The nanobody in this study covered a mixed surface on the nickel-type superoxide dismutase maturation protease from Actinomycetes. Valines, a leucine and a proline on the target's strands formed a hydrophobic patch, next to a loop and a short helix, with arginines and a few acidic residues around the edges. All structures and binding effects described here are computed predictions, not laboratory measurements.

Target sequence: MRIRTAALCCLAGAAALAAARRLRTVEVTGDSMLPGLRPGDWLIVRPGARPAPGALVVAEHPERRGLLIVKRASHRTGDGWWLESDNQRAAGRRDSWDFGAVPDALIVGRVAARYWPLPPARLRDG

Starting nanobody sequence: QVQLVESGGGLVQPGGSLRLSCAASGFTFGIDKMNWYRQVPGQGLEWVTSIWDDGSTSYADSVKGRFTVSRDNPKSTVSLQMNSLKPEDTGVYYCMAFTWDDGVTYHWGQGTQVTVSS

Predicted complex (target, then binder):
Amino acid sequence: MRIRTAALCCLAGAAALAAARRLRTVEVTGDSMLPGLRPGDWLIVRPGARPAPGALVVAEHPERRGLLIVKRASHRTGDGWWLESDNQRAAGRRDSWDFGAVPDALIVGRVAARYWPLPPARLRDG
Amino acid sequence: QVQLVESGGGLVQPGGSLRLSCAASGFTFGIDKMNWYRQVPGQGLEWVTSIWDDGSTSYADSVKGRFTVSRDNPKSTVSLQMNSLKPEDTGVYYCMAFTWDDGVTYHWGQGTQVTVSS
């Protein structure tokens, strides 16, 4: 899984840099979020934004340090959020049904939009 | 360099109060989200509370109604007001935040000791 950071966004120019000041980008590399997110999609993420039920979030994998995952926040439970794959048939898929609720500290951002491939799309909660 | 420094710990009797502070420096974009953790003797690291970028808060069930987290963004500080303290609240309290540049990096303070003992 490959994560691209705001370093690329900071090279984009003054207006894009202002928007990227609070934003980051990630690439989808698996099929666990089909059909809404496809491998090769690029997402805009707001770091530190609180999830809401149905929101797409970026979290650090609770069992694999340094690995970022994209999942849908279902509901708050315990000390975190129940995160689910949209595609329960994906090979090798793991989500909160496998590792339980993901602690708040490991939720690093909320997905705002897919900006690649064109045309860009806002992503719906739920 | 990114730094987090906790302060305000000490010894209190059960039912007492303490206010912890976490001072942040070196964050280019300010603090997006701040977390408090505690290391309880004989147990692992336990999440206590988070304060999100919009000021909303989340609390562990064990501290709800007793602890209040707040932030002062101009001063780059986060505070944790701890009321009705219990012996099981004893531990080293750490604040933690992340930066997201080339990847996500977690930054921890050195911790401040809280001891609740009669």

Residues are numbered sequentially along each chain, without an antibody numbering scheme. In the starting model, the binder's CDR3 laid Phe98, Trp100 and Val104 over the hydrophobic patch. Trp52 of CDR2 rested against the target's loop from Ala49 to Pro51, while Lys33 of CDR1 hydrogen-bonded to the backbone of target Asp104 and Ile107. Each variant carried one mutation and was compared with the incumbent, the best design up to that point.

## Variant 1: Phe29 to aspartate

With aspartate in place of Phe29 in CDR1, predicted binding was stronger than for the starting design. The phenylalanine had leaned against target Arg21, whereas the aspartate formed a salt bridge with target Arg24. Binder Trp100 also picked up a contact with target Ile3. A carboxylate probably suited this arginine-rich edge better than an aromatic ring did. The variant became the incumbent, and Asp29 was carried forward.

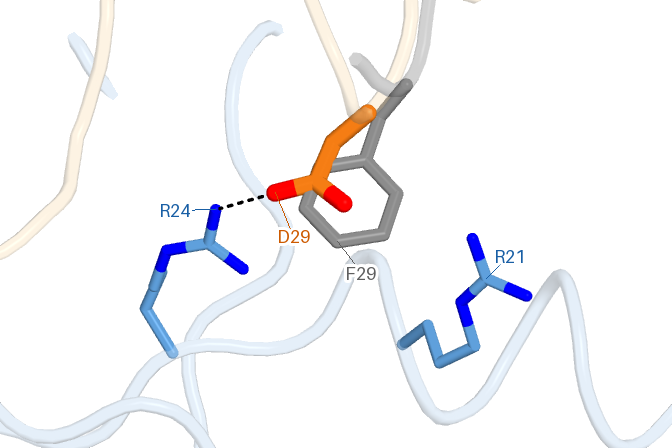
Aspartate in place of Phe29 near target Arg21 and Arg24, with the old side chain in gray, the new one in orange and target residues in blue. Dashes in these pictures mark polar contacts in a single prediction; the description keeps to bonds found in a majority of the models.

## Variant 2: Phe98 to threonine

Threonine in place of Phe98 in CDR3 scored below the incumbent. The ring had covered target Pro47 and Val108, but the smaller threonine only grazed Ala105 and Val108, and binder Asn35 lost touch with target Ala105. New contacts elsewhere, including a salt bridge from binder Asp101 to target Arg24, apparently could not make up for uncovering hydrophobic surface.

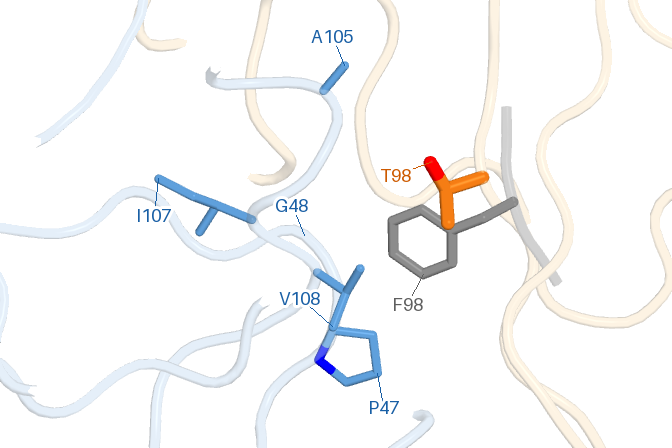
Threonine in place of Phe98, with target Pro47, Ala105 and Val108.

## Variant 3: Asp53 to tryptophan

Tryptophan in place of Asp53 in CDR2 left predicted binding essentially unchanged. The aspartate's salt bridge to target Arg46 and its contact with Ala49 gave way to packing against Arg22, while the backbone hydrogen bond to target Gly48 survived. That bond needs no particular side chain, which may explain why so different a residue was tolerated. The incumbent kept Asp53.

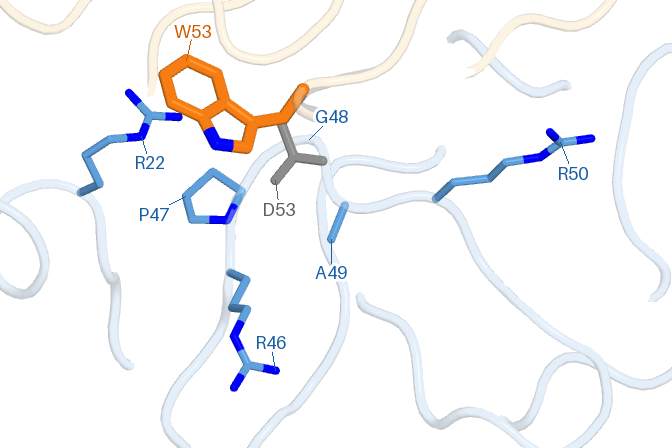
Tryptophan in place of Asp53, with target Arg22, Arg46 and Gly48.

## Variant 4: Asp102 to tyrosine

Predicted binding was much weaker with tyrosine in place of Asp102 in CDR3. The aspartate had only brushed target Ile3, and the tyrosine found no lasting partner. Elsewhere, binder Asp53 lost its salt bridge to target Arg46, and binder Trp100 its contact with Ile3. The local contacts do not explain so large a drop, though a change in loop shape or the loss of negative charge might.

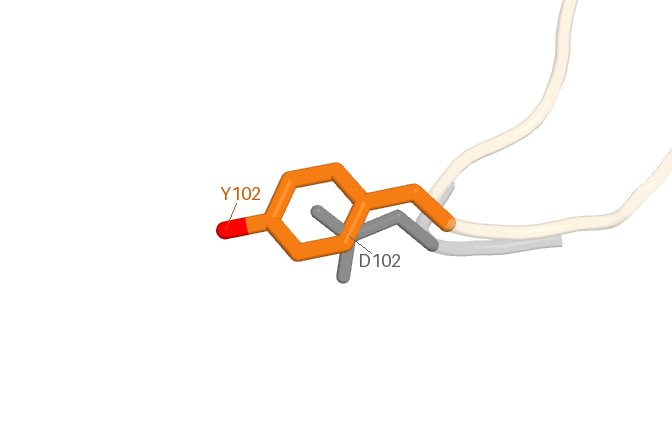
Tyrosine in place of Asp102, with no target residue near enough to be drawn.

## Variant 5: Ser58 to valine

The variant with valine in place of Ser58 in CDR2 scored far below the incumbent. Serine had hydrogen-bonded to target Asp104; valine lay against target Arg76 instead. Binder Phe98 gained a contact with target Gly48, but binder Asn35 lost its contact with Ala105. A branched, nonpolar side chain may have been a poor match for such charged surroundings.

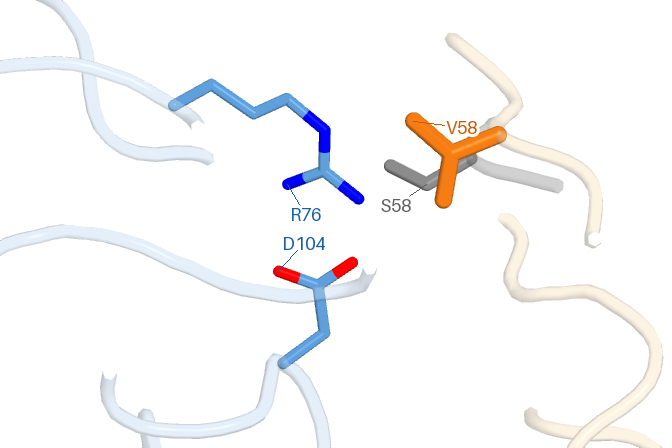
Valine in place of Ser58, with target Arg76 and Asp104.

## Variant 6: Asp101 to tyrosine

Tyrosine in place of Asp101 in CDR3 sharply weakened predicted binding. The aspartate had made only glancing contact with target Ile3 and Arg24, and the variant could not be placed reliably on the target. Its contacts therefore offered no explanation, although removing an acid near an arginine could have contributed.

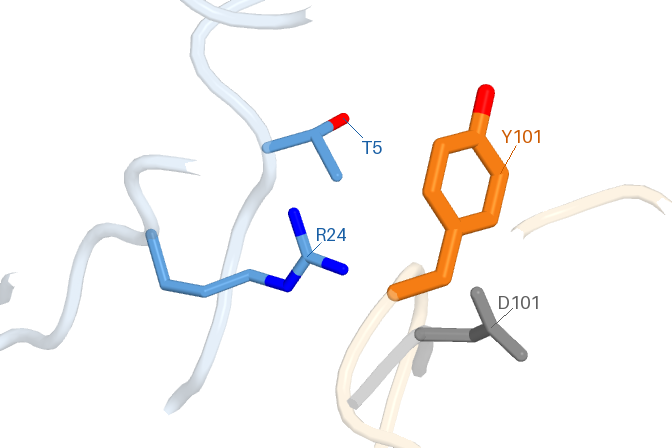
Tyrosine in place of Asp101, with target Thr5 and Arg24.

## Variant 7: Asp102 to glutamate

Glutamate in place of Asp102 scored about level with the incumbent. Like the aspartate, it just skimmed target Ile3. Together with the tyrosine result, this suggested that charge or polarity mattered here more than exact side-chain length. Asp102 stayed.

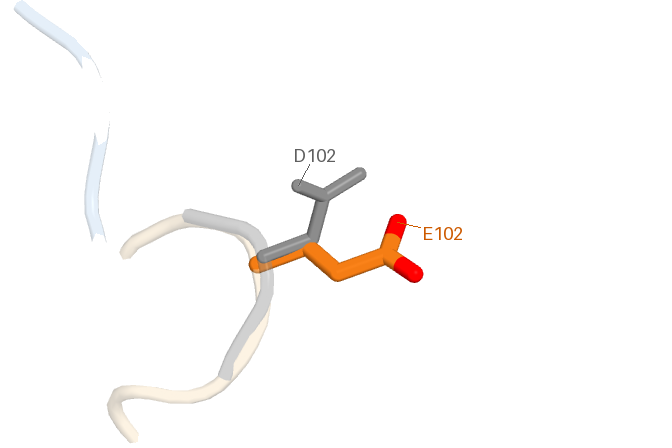
Glutamate in place of Asp102, with no target residue within drawing range.

## Variant 8: Ser58 to histidine

With histidine in place of Ser58, the design fell far below the incumbent. The serine's hydrogen bond to target Asp104 had no identifiable replacement, because the modelled binding position became uncertain. Histidine can form hydrogen bonds, so polarity alone seemed insufficient, and its ring may have been too bulky for the site.

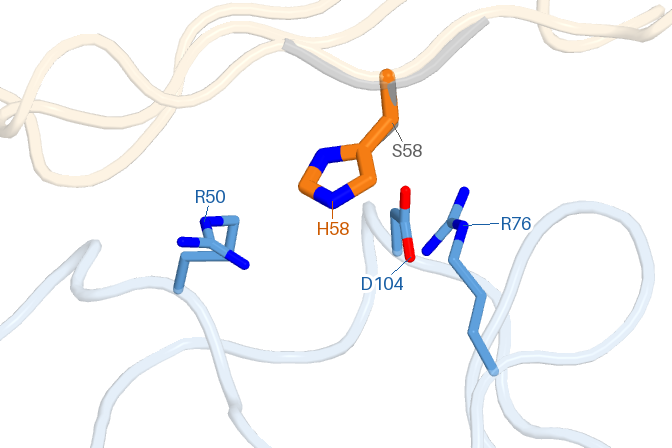
Histidine in place of Ser58, overlaid on the earlier design's pose, with target Arg50, Arg76 and Asp104.

## Variant 9: Lys33 to aspartate

Aspartate in place of Lys33 in CDR1 gave much weaker predicted binding. Lysine had reached the backbone of target Asp104 and Ile107, and without it no trustworthy arrangement of the complex emerged. A lysine amine donates hydrogen bonds to backbone carbonyls. A short carboxylate cannot, and would probably be repelled by those oxygens.

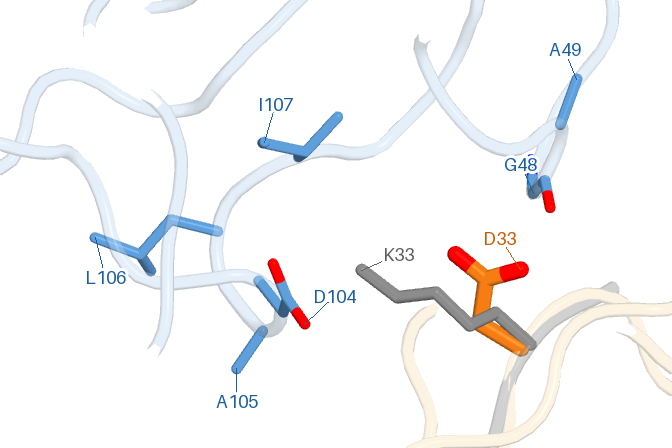
Aspartate in place of Lys33, overlaid on the earlier design's pose, with target Asp104, Ala105 and Ile107.

## Variant 10: Ser50 to lysine

Lysine in place of Ser50 in CDR2 scored well below the incumbent. The serine had lightly touched target Asp104, while the new lysine pressed against it and hydrogen-bonded to the backbone of Asp104 and Ile107. Binder Lys33 lost those very bonds, and binder Asn35 lost its contact with target Ala105. The lysines seemed to compete for one site, so the new bonds merely displaced existing ones and likely crowded positive charges together.

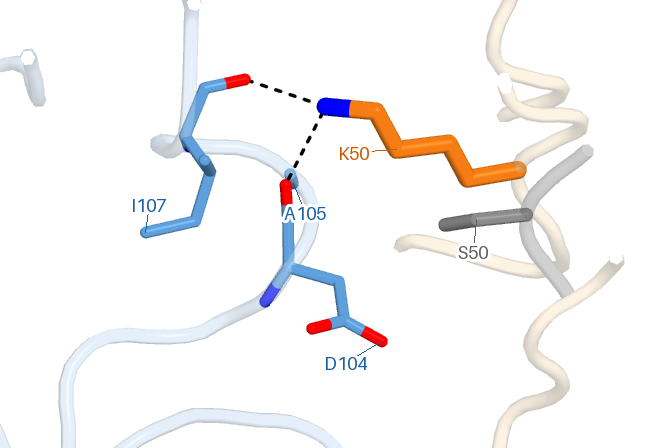
Lysine in place of Ser50, with target Asp104, Ala105 and Ile107.

## Variant 11: Trp100 to valine

Predicted binding dropped steeply with valine in place of Trp100 in CDR3. The tryptophan had spread across target Ile3, Arg24, Val26, Val45, Pro47, Val58 and Val108, and its backbone had hydrogen-bonded to Arg24. The valine variant had no dependable docked position. Although hydrophobic, valine was presumably far too small to cover the same patch.

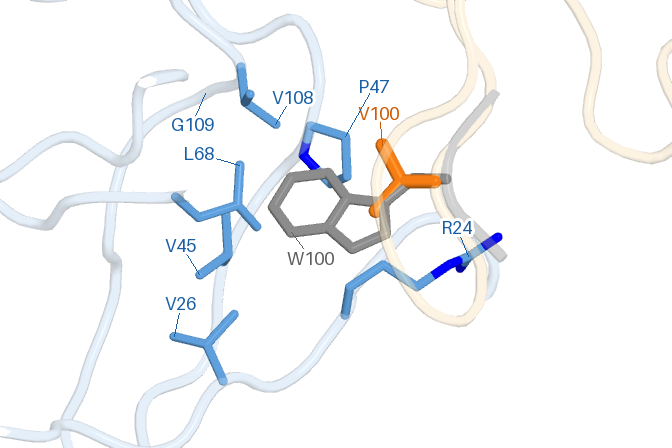
Valine in place of Trp100, with target Arg24, Val26, Val45, Pro47 and Val108.

## Variant 12: Lys33 to arginine

Arginine in place of Lys33 scored far below the incumbent. It kept a hydrogen bond to the backbone of target Ile107, traded the one to Asp104 for Ala105, and added a salt bridge to Glu60. Contacts shifted widely: binder Asp53 gained a salt bridge to target Arg22, but binder Asp29 lost its bridge to Arg24, and binder Asn35 and Tyr37 both left target Ala105. The larger guanidinium group probably forced a less favorable fit despite preserving the charge.

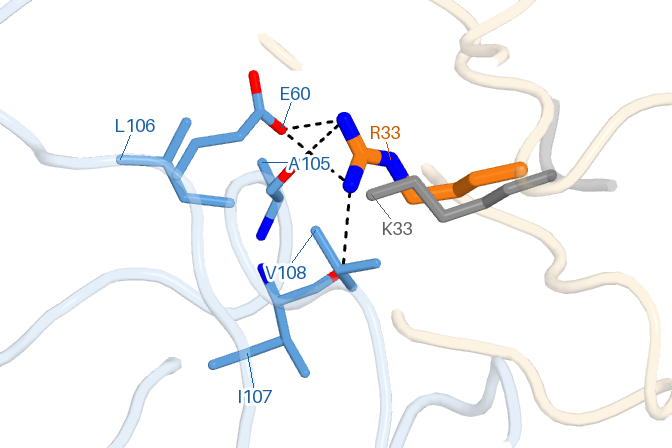
Arginine in place of Lys33, with the old binder overlaid on the new pose, near target Glu60, Ala105 and Ile107.

## Variant 13: Ser58 to asparagine

Asparagine in place of Ser58 scored above the incumbent. It gave up the hydrogen bond to target Asp104 and settled against target Arg76. Binder Ser50 now touched and hydrogen-bonded to Asp104, while binder Ser56 lost a hydrogen bond to target Arg50.

Valine had made the same exchange of Asp104 for Arg76, so that exchange alone could not explain either result. A compact, polar amide may have suited the charged neighborhood while letting Ser50 take over the bond. This variant, carrying Asp29 and Asn58, became the incumbent.

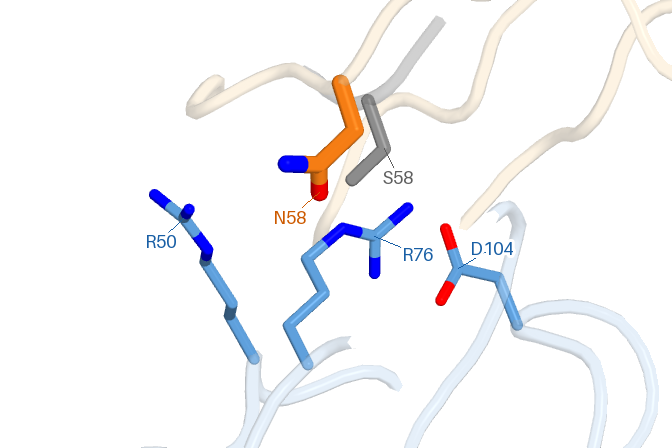
Asparagine in place of Ser58, with target Arg50, Arg76 and Asp104.

## Variant 14: Asp53 to tyrosine

Tyrosine in place of Asp53 made no appreciable difference to predicted binding. It lost the salt bridge to target Arg46, but lay along Arg22 and hydrogen-bonded to it. Binder Ser56 gained contact with target Arg50, and binder Phe98 lost contact with Pro47. As with tryptophan, the backbone bond to target Gly48 persisted, and the gains and losses seemed to cancel. Asp53 was retained.

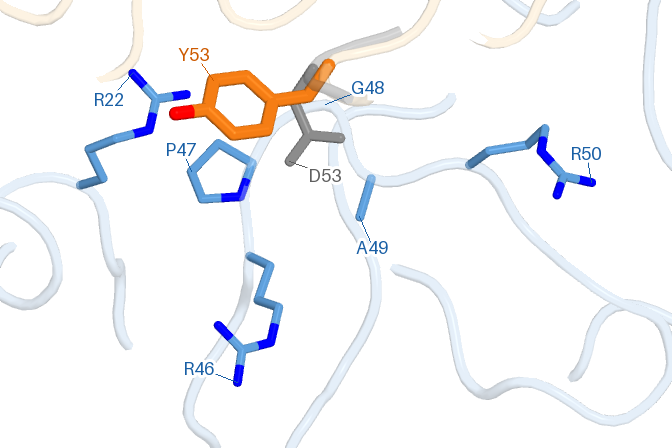
Tyrosine in place of Asp53, with target Arg22, Arg46 and Gly48.

## Variant 15: Lys33 to glutamine

With glutamine in place of Lys33, predicted binding was far weaker. In the incumbent, the lysine touched target Gly48 as well as bonding to the backbone of Asp104 and Ile107; the variant yielded no convincing complex. Glutamine can donate hydrogen bonds but is shorter and neutral. Taken with aspartate and arginine, it suggested that the site needed both the charge and the shape of lysine.

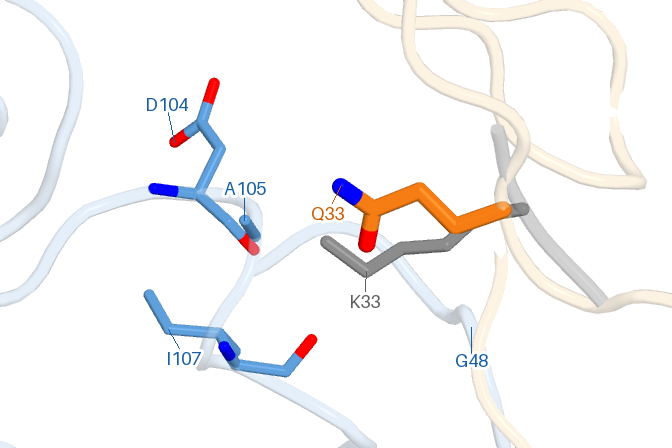
Glutamine in place of Lys33, overlaid on the earlier design's pose, with target Gly48, Asp104 and Ile107.

## Variant 16: Thr99 to serine

Serine in place of Thr99 in CDR3 put the design far below the incumbent. Neither residue made a persistent target contact, yet the neighbors were affected. Binder Phe98 lost target Pro47, binder Trp100 lost its backbone bond to Arg24, and binder Val104 lost target Val108, although binder Asp101 gained a salt bridge to Arg24. Threonine's branched side chain may have held the loop in shape.

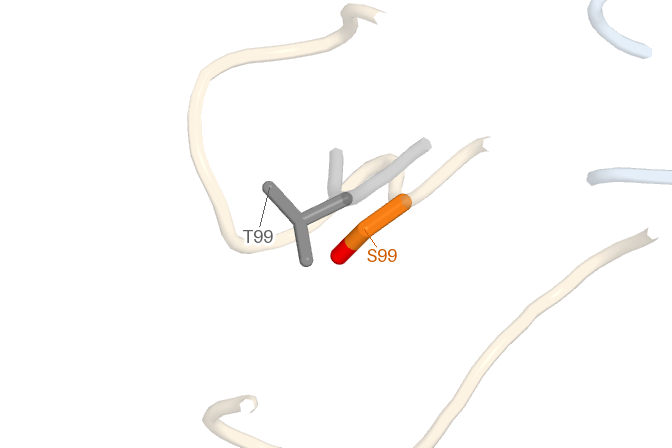
Serine in place of Thr99, with no target residue close enough to show.

## Variant 17: Asn35 to phenylalanine

Phenylalanine in place of Asn35 in CDR1 left predicted binding much weaker. The ring kept the asparagine's contact with target Ala105 and added Asp104, and binder Asp101 bridged to target Arg24. However, binder Tyr37, Phe98 and Trp100 lost their contacts with target Ala105, Pro47 and Val58, respectively. The bulky ring probably acted as a wedge that loosened the surrounding packing.

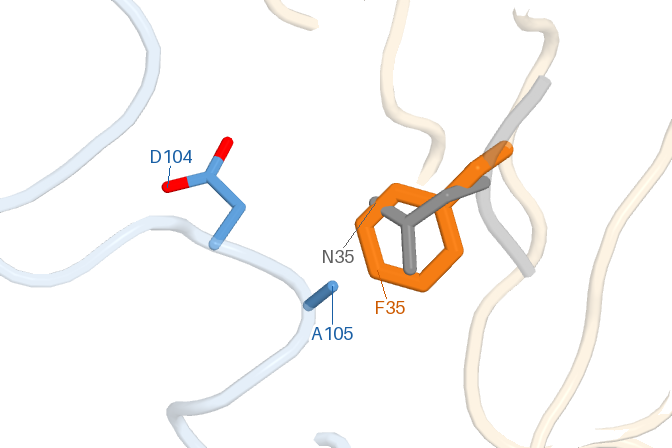
Phenylalanine in place of Asn35, with target Asp104 and Ala105.

## The resulting design

The best design overall was variant 13, with aspartate in place of Phe29 and asparagine in place of Ser58. Its predicted binding was far stronger than that of the starting nanobody, and its interface was modelled with confidence.

Final sequence: QVQLVESGGGLVQPGGSLRLSCAASGFTDGIDKMNWYRQVPGQGLEWVTSIWDDGSTNYADSVKGRFTVSRDNPKSTVSLQMNSLKPEDTGVYYCMAFTWDDGVTYHWGQGTQVTVSS

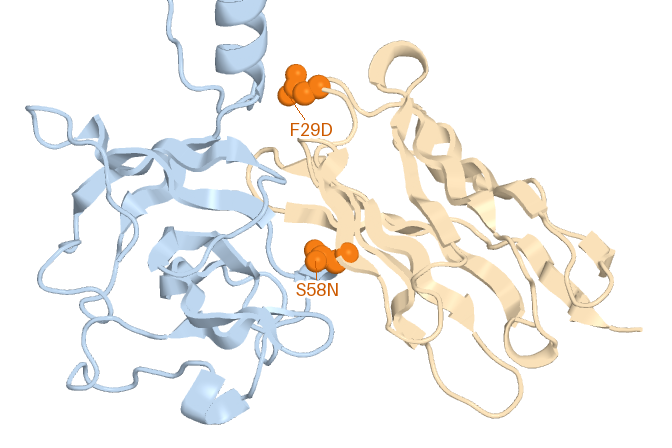
The whole final complex, with the target in pale blue, the binder in pale orange and the side chains that differ from the start as orange spheres.

## What the predictions favored

The predictions favored large aromatic side chains on the hydrophobic patch: binder Trp100 over target Val26, Val45, Pro47, Val58, Leu68 and Val108, and binder Phe98 over Pro47 and Val108. They also favored lysine at binder position 33, bonded to the backbone of target Asp104 and Ile107. Binder Trp52 on the target's loop and binder Asp32 beside target Arg22 contributed contacts but were never varied.

Around this core, the preferred choices were an acid at binder position 29 facing target Arg24, asparagine at 58 beside target Arg76, and compact polar residues at 35 and 50 against the target's short helix. Binder position 53 accepted aspartate, tryptophan or tyrosine, each keeping the backbone bond to target Gly48.

The changes to avoid, by these predictions, were shrinking the aromatic anchors, replacing Lys33 or adding a rival lysine, and putting a ring at 35 or valine or histidine at 58. Even binder residues with little target contact deserved care: the models favored keeping Thr99, and acids over tyrosine at positions 101 and 102.